# Mutating a nanobody against fluorescence recovery protein

The target is fluorescence recovery protein, which helps cyanobacteria switch off photoprotection. The binder is a nanobody, and its site is a mostly helical surface that mixes nonpolar and charged side chains.

Target sequence: MQVSDVEWSQAEQTIAKAAFEKAYEREMNALIEQVRGQASTIETLKDVWQLHDFLSAKRHDMDGKYDYQYASLIFVFATLVKEGWLYLDELEGLAADKLMKVAVLSRME

Starting binder sequence: EVQLVESGGGLVQAGGSLRLSCAASGFTSSRDLSGWYRQAPGKQRVVVASITNSGDTYYPDSVKGRFTISRDNAKNTVYLQMNSLKPEDTAVYYCAKVDMGRRMSLHWGQGTQVTVSS

Here is the predicted structure of the unmutated complex.
């Protein structure tokens, strides 16, 4: 029987927001650099459509992945750790159950 | 190479106690996260205790008050004290250890059987 407590304390919310923003910035910066590189080597119309297809898929991926809702955050962080945009130690200060769930889920699907 | 070896499992009557141990070798993280999971036949592996490097603990309601996780860093060993055991606690128990460093790693033991009879 649980009281209707907030699952994320104020301290945890601060850590979560910082980690989420850091991971987003890393992925955004990597995308910008990849686009700059690909654009500089375009020679054919096929190359243009390949860049369009890449960006369309990437936007869809990022729009779905960066979901800042507390009910989703464990899954979001597990995905970001799995993909290398976030390090688990950047979540230090979260409660033991949250850290363990992120670690375990990042090694799964 | 990291190896985790669980011991202390066995057959016990309901209401009894067992203490599980998880001895780690090759695991030298100063920033570890440890836990115990269990898996009953046909069920998913679920957490029953976890402990951070600072000593913060977590227990799900199903075991809170009956199970206690602890560790002895000198022996590189994590313990699970299980009291007031119920038949529902019957499962294979696995220890997990996470190195929280930049190169995060997750290690599982082979498991130890706990059987609680009425």
């Amino acid at each position: 029987m649980q009281v209707s407590d907030v699952e994320w304390s104020q301290a945890e919310q601060t850590i979560a927001k910082a980690a989420f923003e850091k991971a987003y910035e890393r992925e955004m910066n990597a995308l910008i650099e990849q686009v700059r590189g690909q654009a500089s080597t375009i020679e054919t119309l096929k190359d243009v459509w390949q860049l369009h297809d890449f960006l369309s898929a990437k936007r869809h991926d990022m729009d779905g992945k960066y979901d800042y809702q507390y009910a989703s955050l464990i899954f979001v962080f597990a995905t970001l750790v799995k993909e290398g945009w976030l390090y688990l130690d950047e979540l230090e200060g979260l409660a033991a159950d949250k850290l363990m769930k992120v670690a375990v889920l990042s090694r799964m699907e | 190479e990291v190896q985790l070896v669980e011991s202390g499992g066995g057959l016990v009557q309901a209401g009894g106690s067992l203490r599980l141990s998880c001895a780690a070798s090759g695991f030298t993280s100063s920033r570890d996260l440890s836990g115990w999971y269990r898996q009953a036949p046909g069920k998913q592996r679920v957490v029953v205790a976890s402990i951070t490097n600072s000593g913060d603990t977590y227990y799900p309601d199903s075991v809170k008050g009956r199970f206690t996780i602890s560790r002895d860093n000198a022996k590189n060993t994590v313990y699970l004290q299980m009291n007031s055991l119920k038949p529902e606690d019957t499962a294979v128990y696995y220890c997990a250890k996470v190195d929280m460093g930049r190169r995060m790693s997750l290690h599982w033991g082979q498991g130890t059987q706990v059987t609680v009879s009425s």

Numbering runs sequentially along each chain and follows no antibody scheme. The site lies mainly between target Y87 and R107. It includes acidic D89, E90, E92 and D97 and nonpolar L88, A96, L99, M100, A103 and V104. All three of the binder's variable loops (CDR1, CDR2 and CDR3) meet it, as does the framework.

Every structure and outcome here is a computed prediction, untested by experiment. Each variant is built on the template, the best design so far, and its mutations carry forward only if it improves on that design.

## R102 to T, L106 to A

Taken together, R to T at position 102 and L to A at position 106 appear to strongly disfavor predicted binding. In the template's CDR3, R102 rests on target Y87 and forms salt bridges with D89 and E90, though it lies near the target's like-charged R26. Binder L106 packs against target V104 and R107. The variant cannot be placed reliably, so lost charge pairing and nonpolar bulk are only possible causes.

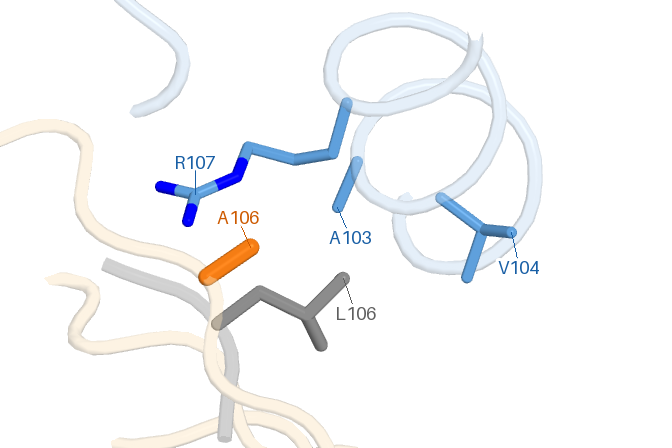
L to A at position 106 is shown with the old side chain gray, the new one orange, and target A103, V104 and R107 blue. These views use one predicted model apiece and draw its polar contacts as dashes; a bond that most other predictions lack is treated as absent in the text.

## S34 to D, M104 to Q

With S to D at position 34 and M to Q at position 104, predicted affinity holds roughly steady. Either residue at CDR1 position 34 merely grazes target M100. Binder M104 lies against target L88 and R107, with a backbone hydrogen bond to R107. Q104 instead meets target Y87 and hydrogen-bonds to the L88 backbone. This may offset its lost contacts and those of binder R102, which leaves target Y87 and D89 but also escapes R26. The template stays.

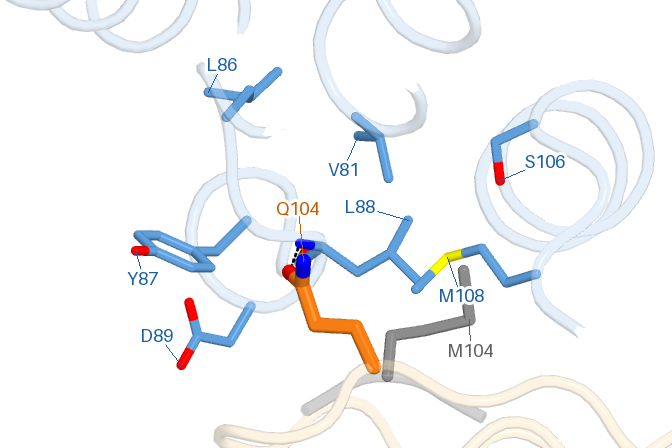
M to Q at position 104 is shown beside target Y87, L88 and D89.

## S29 to A, S54 to T

The variant with S to A at position 29 and S to T at position 54 has higher predicted affinity than the template. Neither position, in CDR1 and CDR2 respectively, touches the target consistently before or after, so their contacts do not explain the gain. Both mutations enter the template.

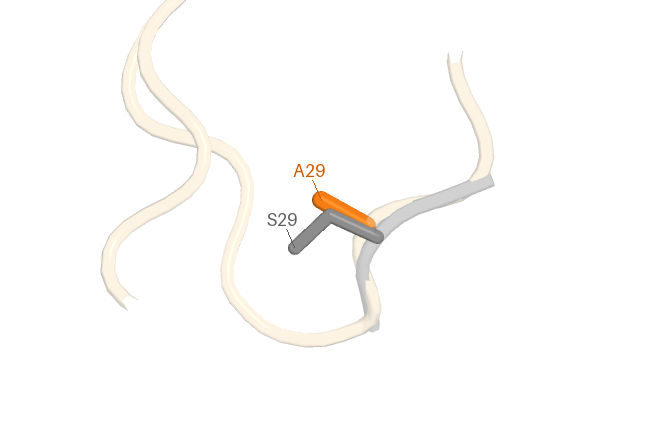
S to A at position 29 is shown, with no target residue near enough to draw.

## R102 to P, M104 to P

If R to P at position 102 and M to P at position 104 go ahead, the template is expected to remain by far the better binder. In this template, R102 touches only target Y87, while M104 reaches target L88, A103 and R107. Two prolines may distort CDR3 and disturb its backbone hydrogen bond, but no dependable pose shows whether they do.

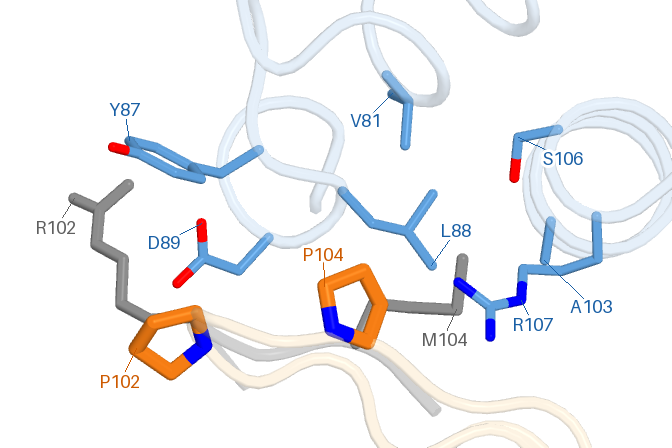
R to P at position 102 and M to P at position 104 appear with target Y87, L88 and R107.

## R102 to G, L106 to V

As a pair, R to G at position 102 and L to V at position 106 appear binding-neutral in the prediction. G102 only brushes target Y87 and D89. V106 keeps target R107 and trades V104 for A103, while binder M100 loses its contact with target E92. The arginine seems dispensable in this setting, and a smaller branched side chain serves at 106. Neither mutation is kept.

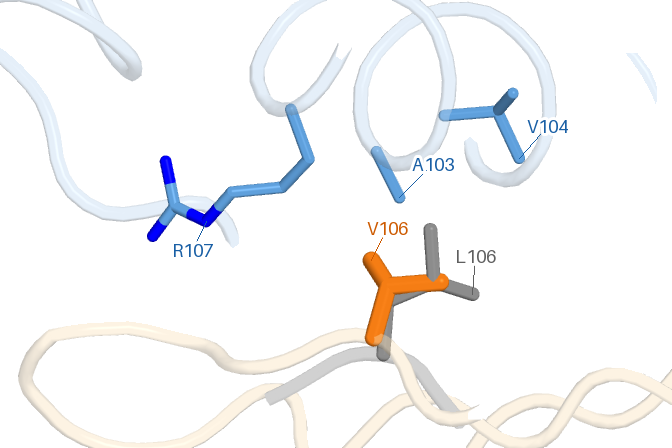
L to V at position 106 is shown against target A103, V104 and R107.

## S50 to R, M104 to E

The binder takes S to R at position 50 and M to E at position 104, and its computed affinity falls sharply. In the template, S50 of CDR2 sits against target M100, and M104 also has largely nonpolar partners. Burying charges in such places is probably costly, although the variant's geometry is uncertain.

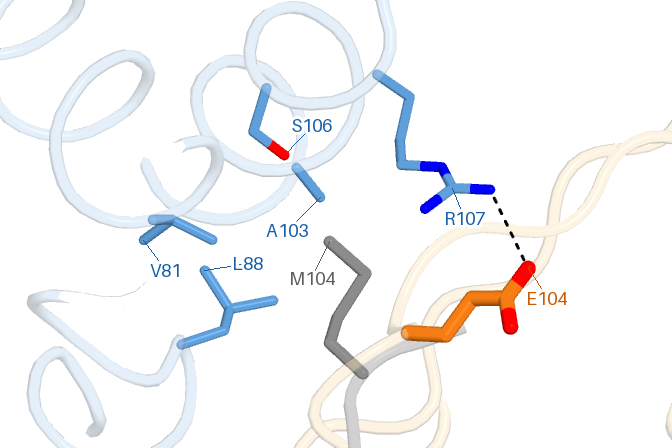
M to E at position 104 is shown near target L88, A103 and R107.

## Y58 to K, R102 to N

For Y to K at position 58 with R to N at position 102, predicted affinity is far lower than the template's. Y58 in CDR2 leans on target D97, and R102 on target Y87. Lysine might seem a good partner for aspartate, yet no convincing complex emerges. Since glycine is tolerated at 102, losing the aromatic ring is a plausible cause, though it is not tested alone.

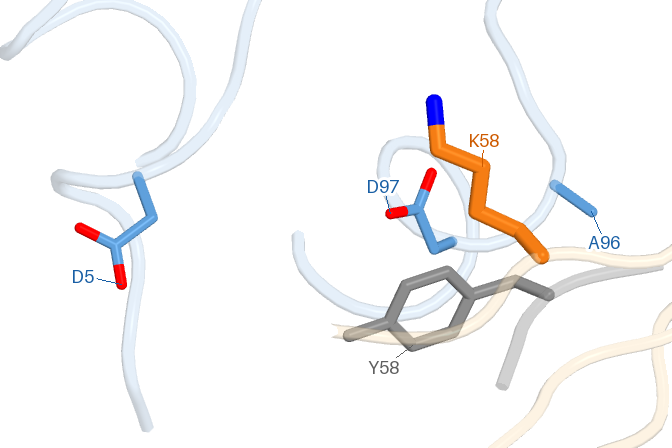
Y to K at position 58 is shown with target D5, A96 and D97.

## T52 to V, N53 to Y

If T to V at position 52 and N to Y at position 53 are made, the template is predicted to be outperformed. In CDR2, T52 touches target A96, whereas V52 also reaches L99. Replacing a hydroxyl with a methyl group likely suits these nonpolar partners. N53 hardly reaches target E92, but the longer Y53 lies against it and forms a hydrogen bond. Either mutation could drive the gain, and both join the template.

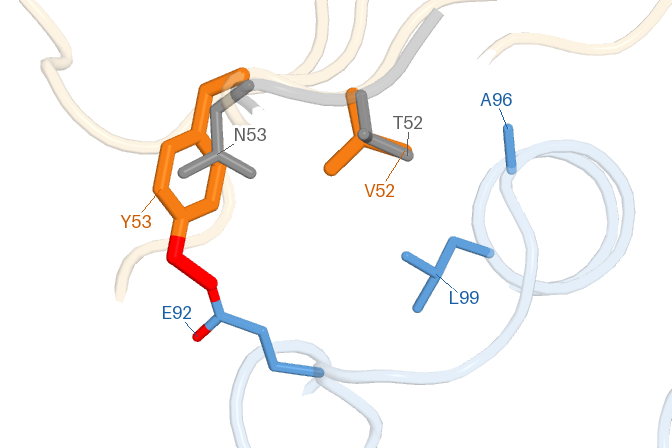
T to V at position 52 and N to Y at position 53 appear with target E92, A96 and L99.

## R31 to T, M104 to L

Together, R to T at position 31 and M to L at position 104 appear to weigh heavily against modelled binding. R31 in CDR1 forms salt bridges with target D89 and E92, which threonine cannot do. Branched leucine may also fit target L88, A103 and R107 less well than flexible methionine. No trustworthy pose is available to check either idea.

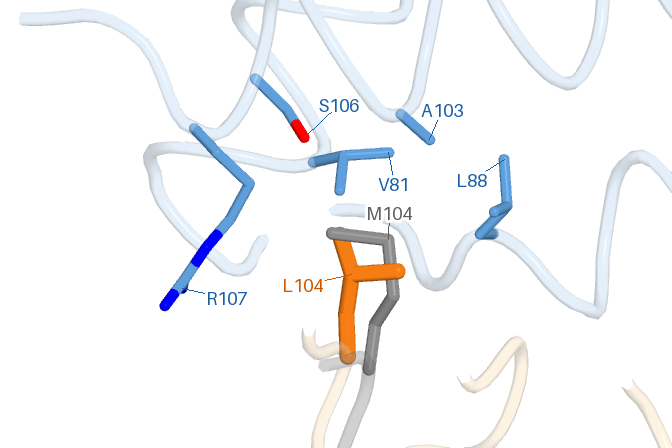
M to L at position 104 is shown beside target L88, A103 and R107.

## M100 to L, M104 to P

After M to L at position 100 and M to P at position 104, predicted affinity drops steeply. The binder's M100, in CDR3, spans target L88, E92 and L99, sharing L88 with binder M104. Changing both methionines may break up this joint packing, though the new contacts cannot be assigned.

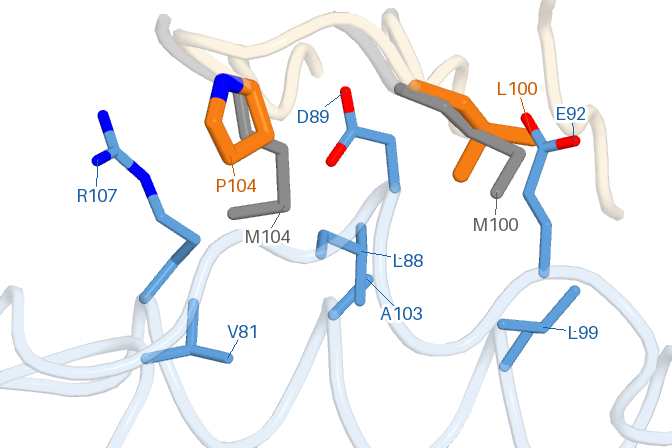
M to L at position 100 and M to P at position 104 appear with target L88, E92, L99 and R107.

## R31 to S, M104 to L

The variant carrying R to S at position 31 and M to L at position 104 has much lower computed affinity than the template. Its placement on the target is unreliable. Serine, like threonine, lacks the charge to pair with target D89 and E92, but both variants also carry L104, so the cause remains open.

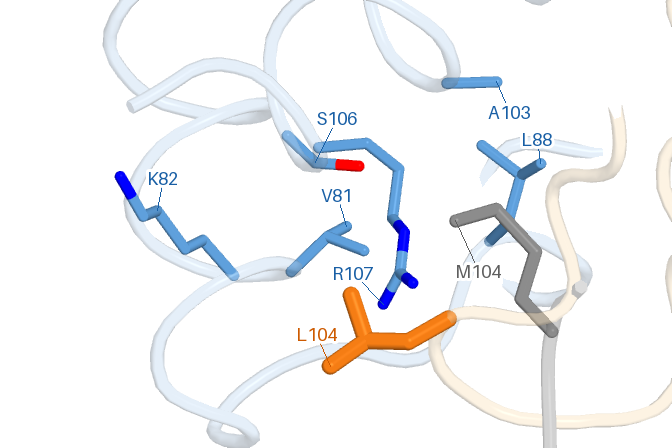
M to L at position 104 is shown among target V81, K82, L88 and R107.

## R31 to K, R102 to P

If R to K at position 31 and R to P at position 102 go ahead, the template is predicted to bind better. K31 keeps the salt bridge to target E92 but not to D89. P102 only skims target Y87 and D89, giving up this template's Y87 packing and E90 salt bridge. Binder M100 gains a backbone-to-backbone hydrogen bond with target D89, which, along with the retained charge at 31, may limit the damage.

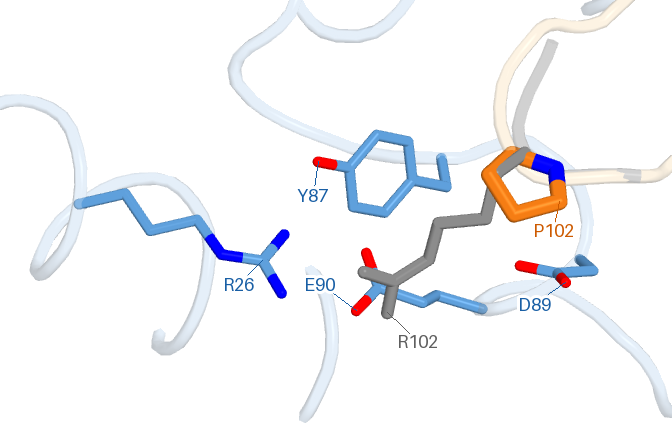
R to P at position 102 is shown with target R26, Y87, D89 and E90.

## G35 to D, L106 to I

In combination, G to D at position 35 and L to I at position 106 appear highly unfavorable for predicted binding. G35 in CDR1 lies just within reach of target M100, so aspartate may crowd a charge against a nonpolar residue. Isoleucine could also alter the fit to target V104 and R107. The variant finds no credible pose of its own.

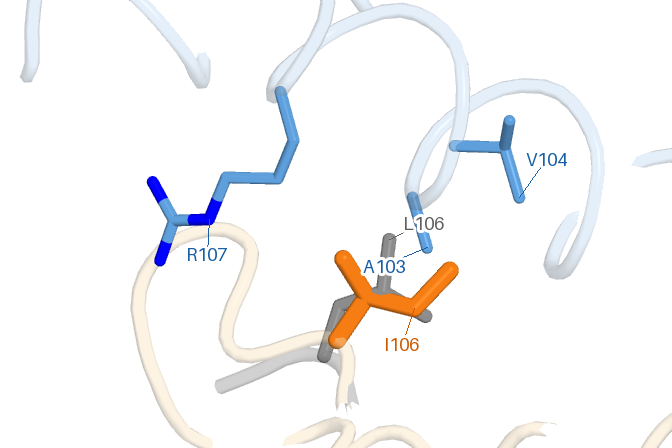
L to I at position 106 is shown near target A103, V104 and R107, with the variant overlaid on the template's pose.

## Y53 to N, R102 to P

With Y to N at position 53 and R to P at position 102, expected affinity falls a long way. N53 loses the hold on target E92, and P102 again only skims Y87 and D89. Binder V52 slips off target L99, although S50 picks up target A96. The milder loss when P102 accompanies K31 suggests that Y53 matters.

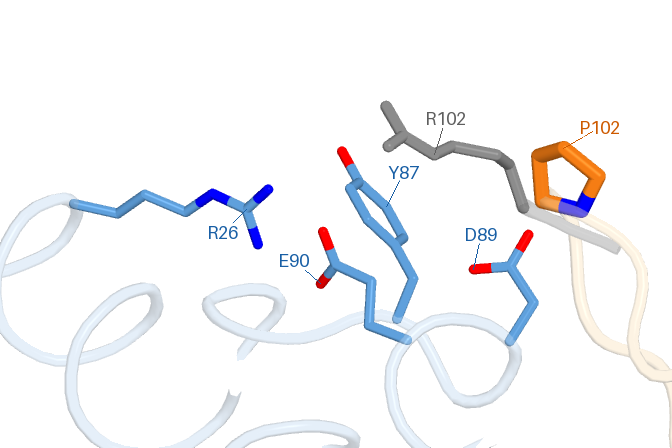
R to P at position 102 is shown near target Y87, D89 and E90.

## L33 to F, V52 to K

For L to F at position 33 with V to K at position 52, modelled affinity is far below the template's. L33 in CDR1 covers target L99 and M100, while V52 covers target A96 and L99. A larger ring may not fit, and lysine brings charge to a nonpolar patch. Both are inferences, as the bound arrangement is unresolved.

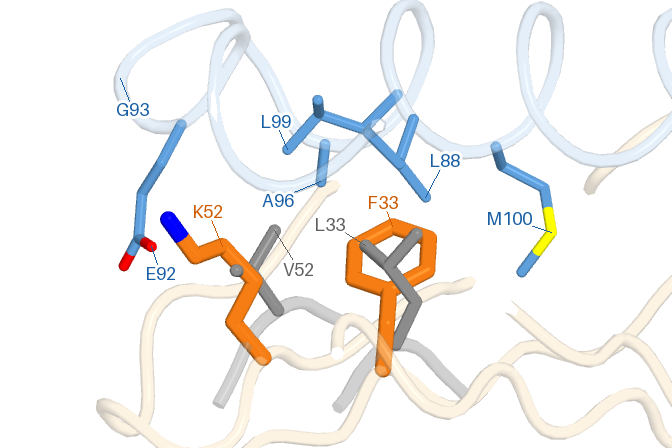
L to F at position 33 and V to K at position 52 appear with target A96, L99 and M100.

## D32 to N, R103 to P

Once D to N at position 32 and R to P at position 103 are made, the variant is predicted to outperform the template. Neither position has a lasting target contact before or after. Target D89 gains packing from binder R102 and loses its salt bridge with R31. That exchange does not clearly explain the gain, although proline might steady CDR3. Both mutations are kept.

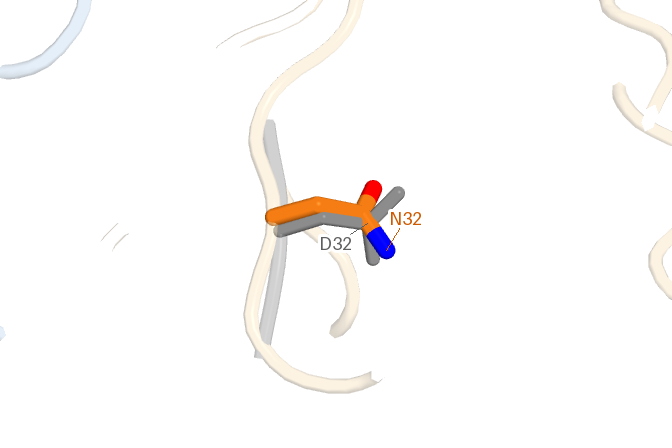
D to N at position 32 is shown, with no target residue close enough to appear.

## R31 to S, M104 to L

On the updated template, R to S at position 31 and M to L at position 104 appear to strongly disfavor predicted binding. S31 loses the salt bridge to target E92. L104 keeps target L88 and the backbone hydrogen bond to R107, but no longer packs against A103 or R107. CDR2 loosens too: V52 loses target L99, and D56 and Y58 lose their contacts with target A96. The disturbance seems to spread across the interface, and the template stays.

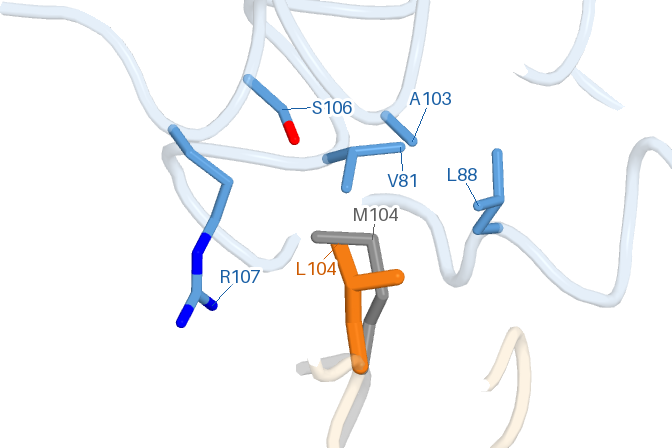
M to L at position 104 is shown with target L88, A103 and R107.

## What the target wants from a binder

The best design carries A29, N32, V52, Y53, T54 and P103. It is predicted to bind far better than the start, with a confidently modelled interface.

Its sequence: EVQLVESGGGLVQAGGSLRLSCAASGFTASRNLSGWYRQAPGKQRVVVASIVYTGDTYYPDSVKGRFTISRDNAKNTVYLQMNSLKPEDTAVYYCAKVDMGRPMSLHWGQGTQVTVSS

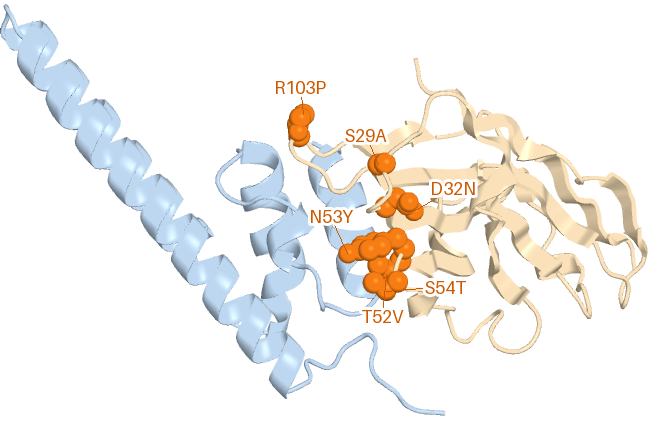
The whole complex shows the target in pale blue, the binder in pale orange, and side chains that differ from the start as orange spheres.

The predictions favor an uncharged, closely fitted core. Binder L33, Y37, S50 and V52 cover target A96, L99 and M100, while binder V98, M100, M104, L106 and W108 extend the packing across target L88, A103, V104 and R107. Flexible methionine suits position 104 and an aliphatic side chain suits 106, although Q104 and V106 each appear in a variant that matches its template.

Around this core, they favor partners for the target's acids: a positive charge at binder position 31 and tyrosine at 53 for target E92, and tyrosine at 58 against target D97. Binder R102 pairs with target D89 and E90, yet is replaceable by glycine in an earlier template. Loop positions with no steady contact are also worth varying.

The predictions discourage new charges at binder positions 35, 50, 52 and 104, proline at 102 or 104, and losing the charge at 31 together with leucine at 104. Because the mutations all come in pairs, each preference for a single position remains an inference.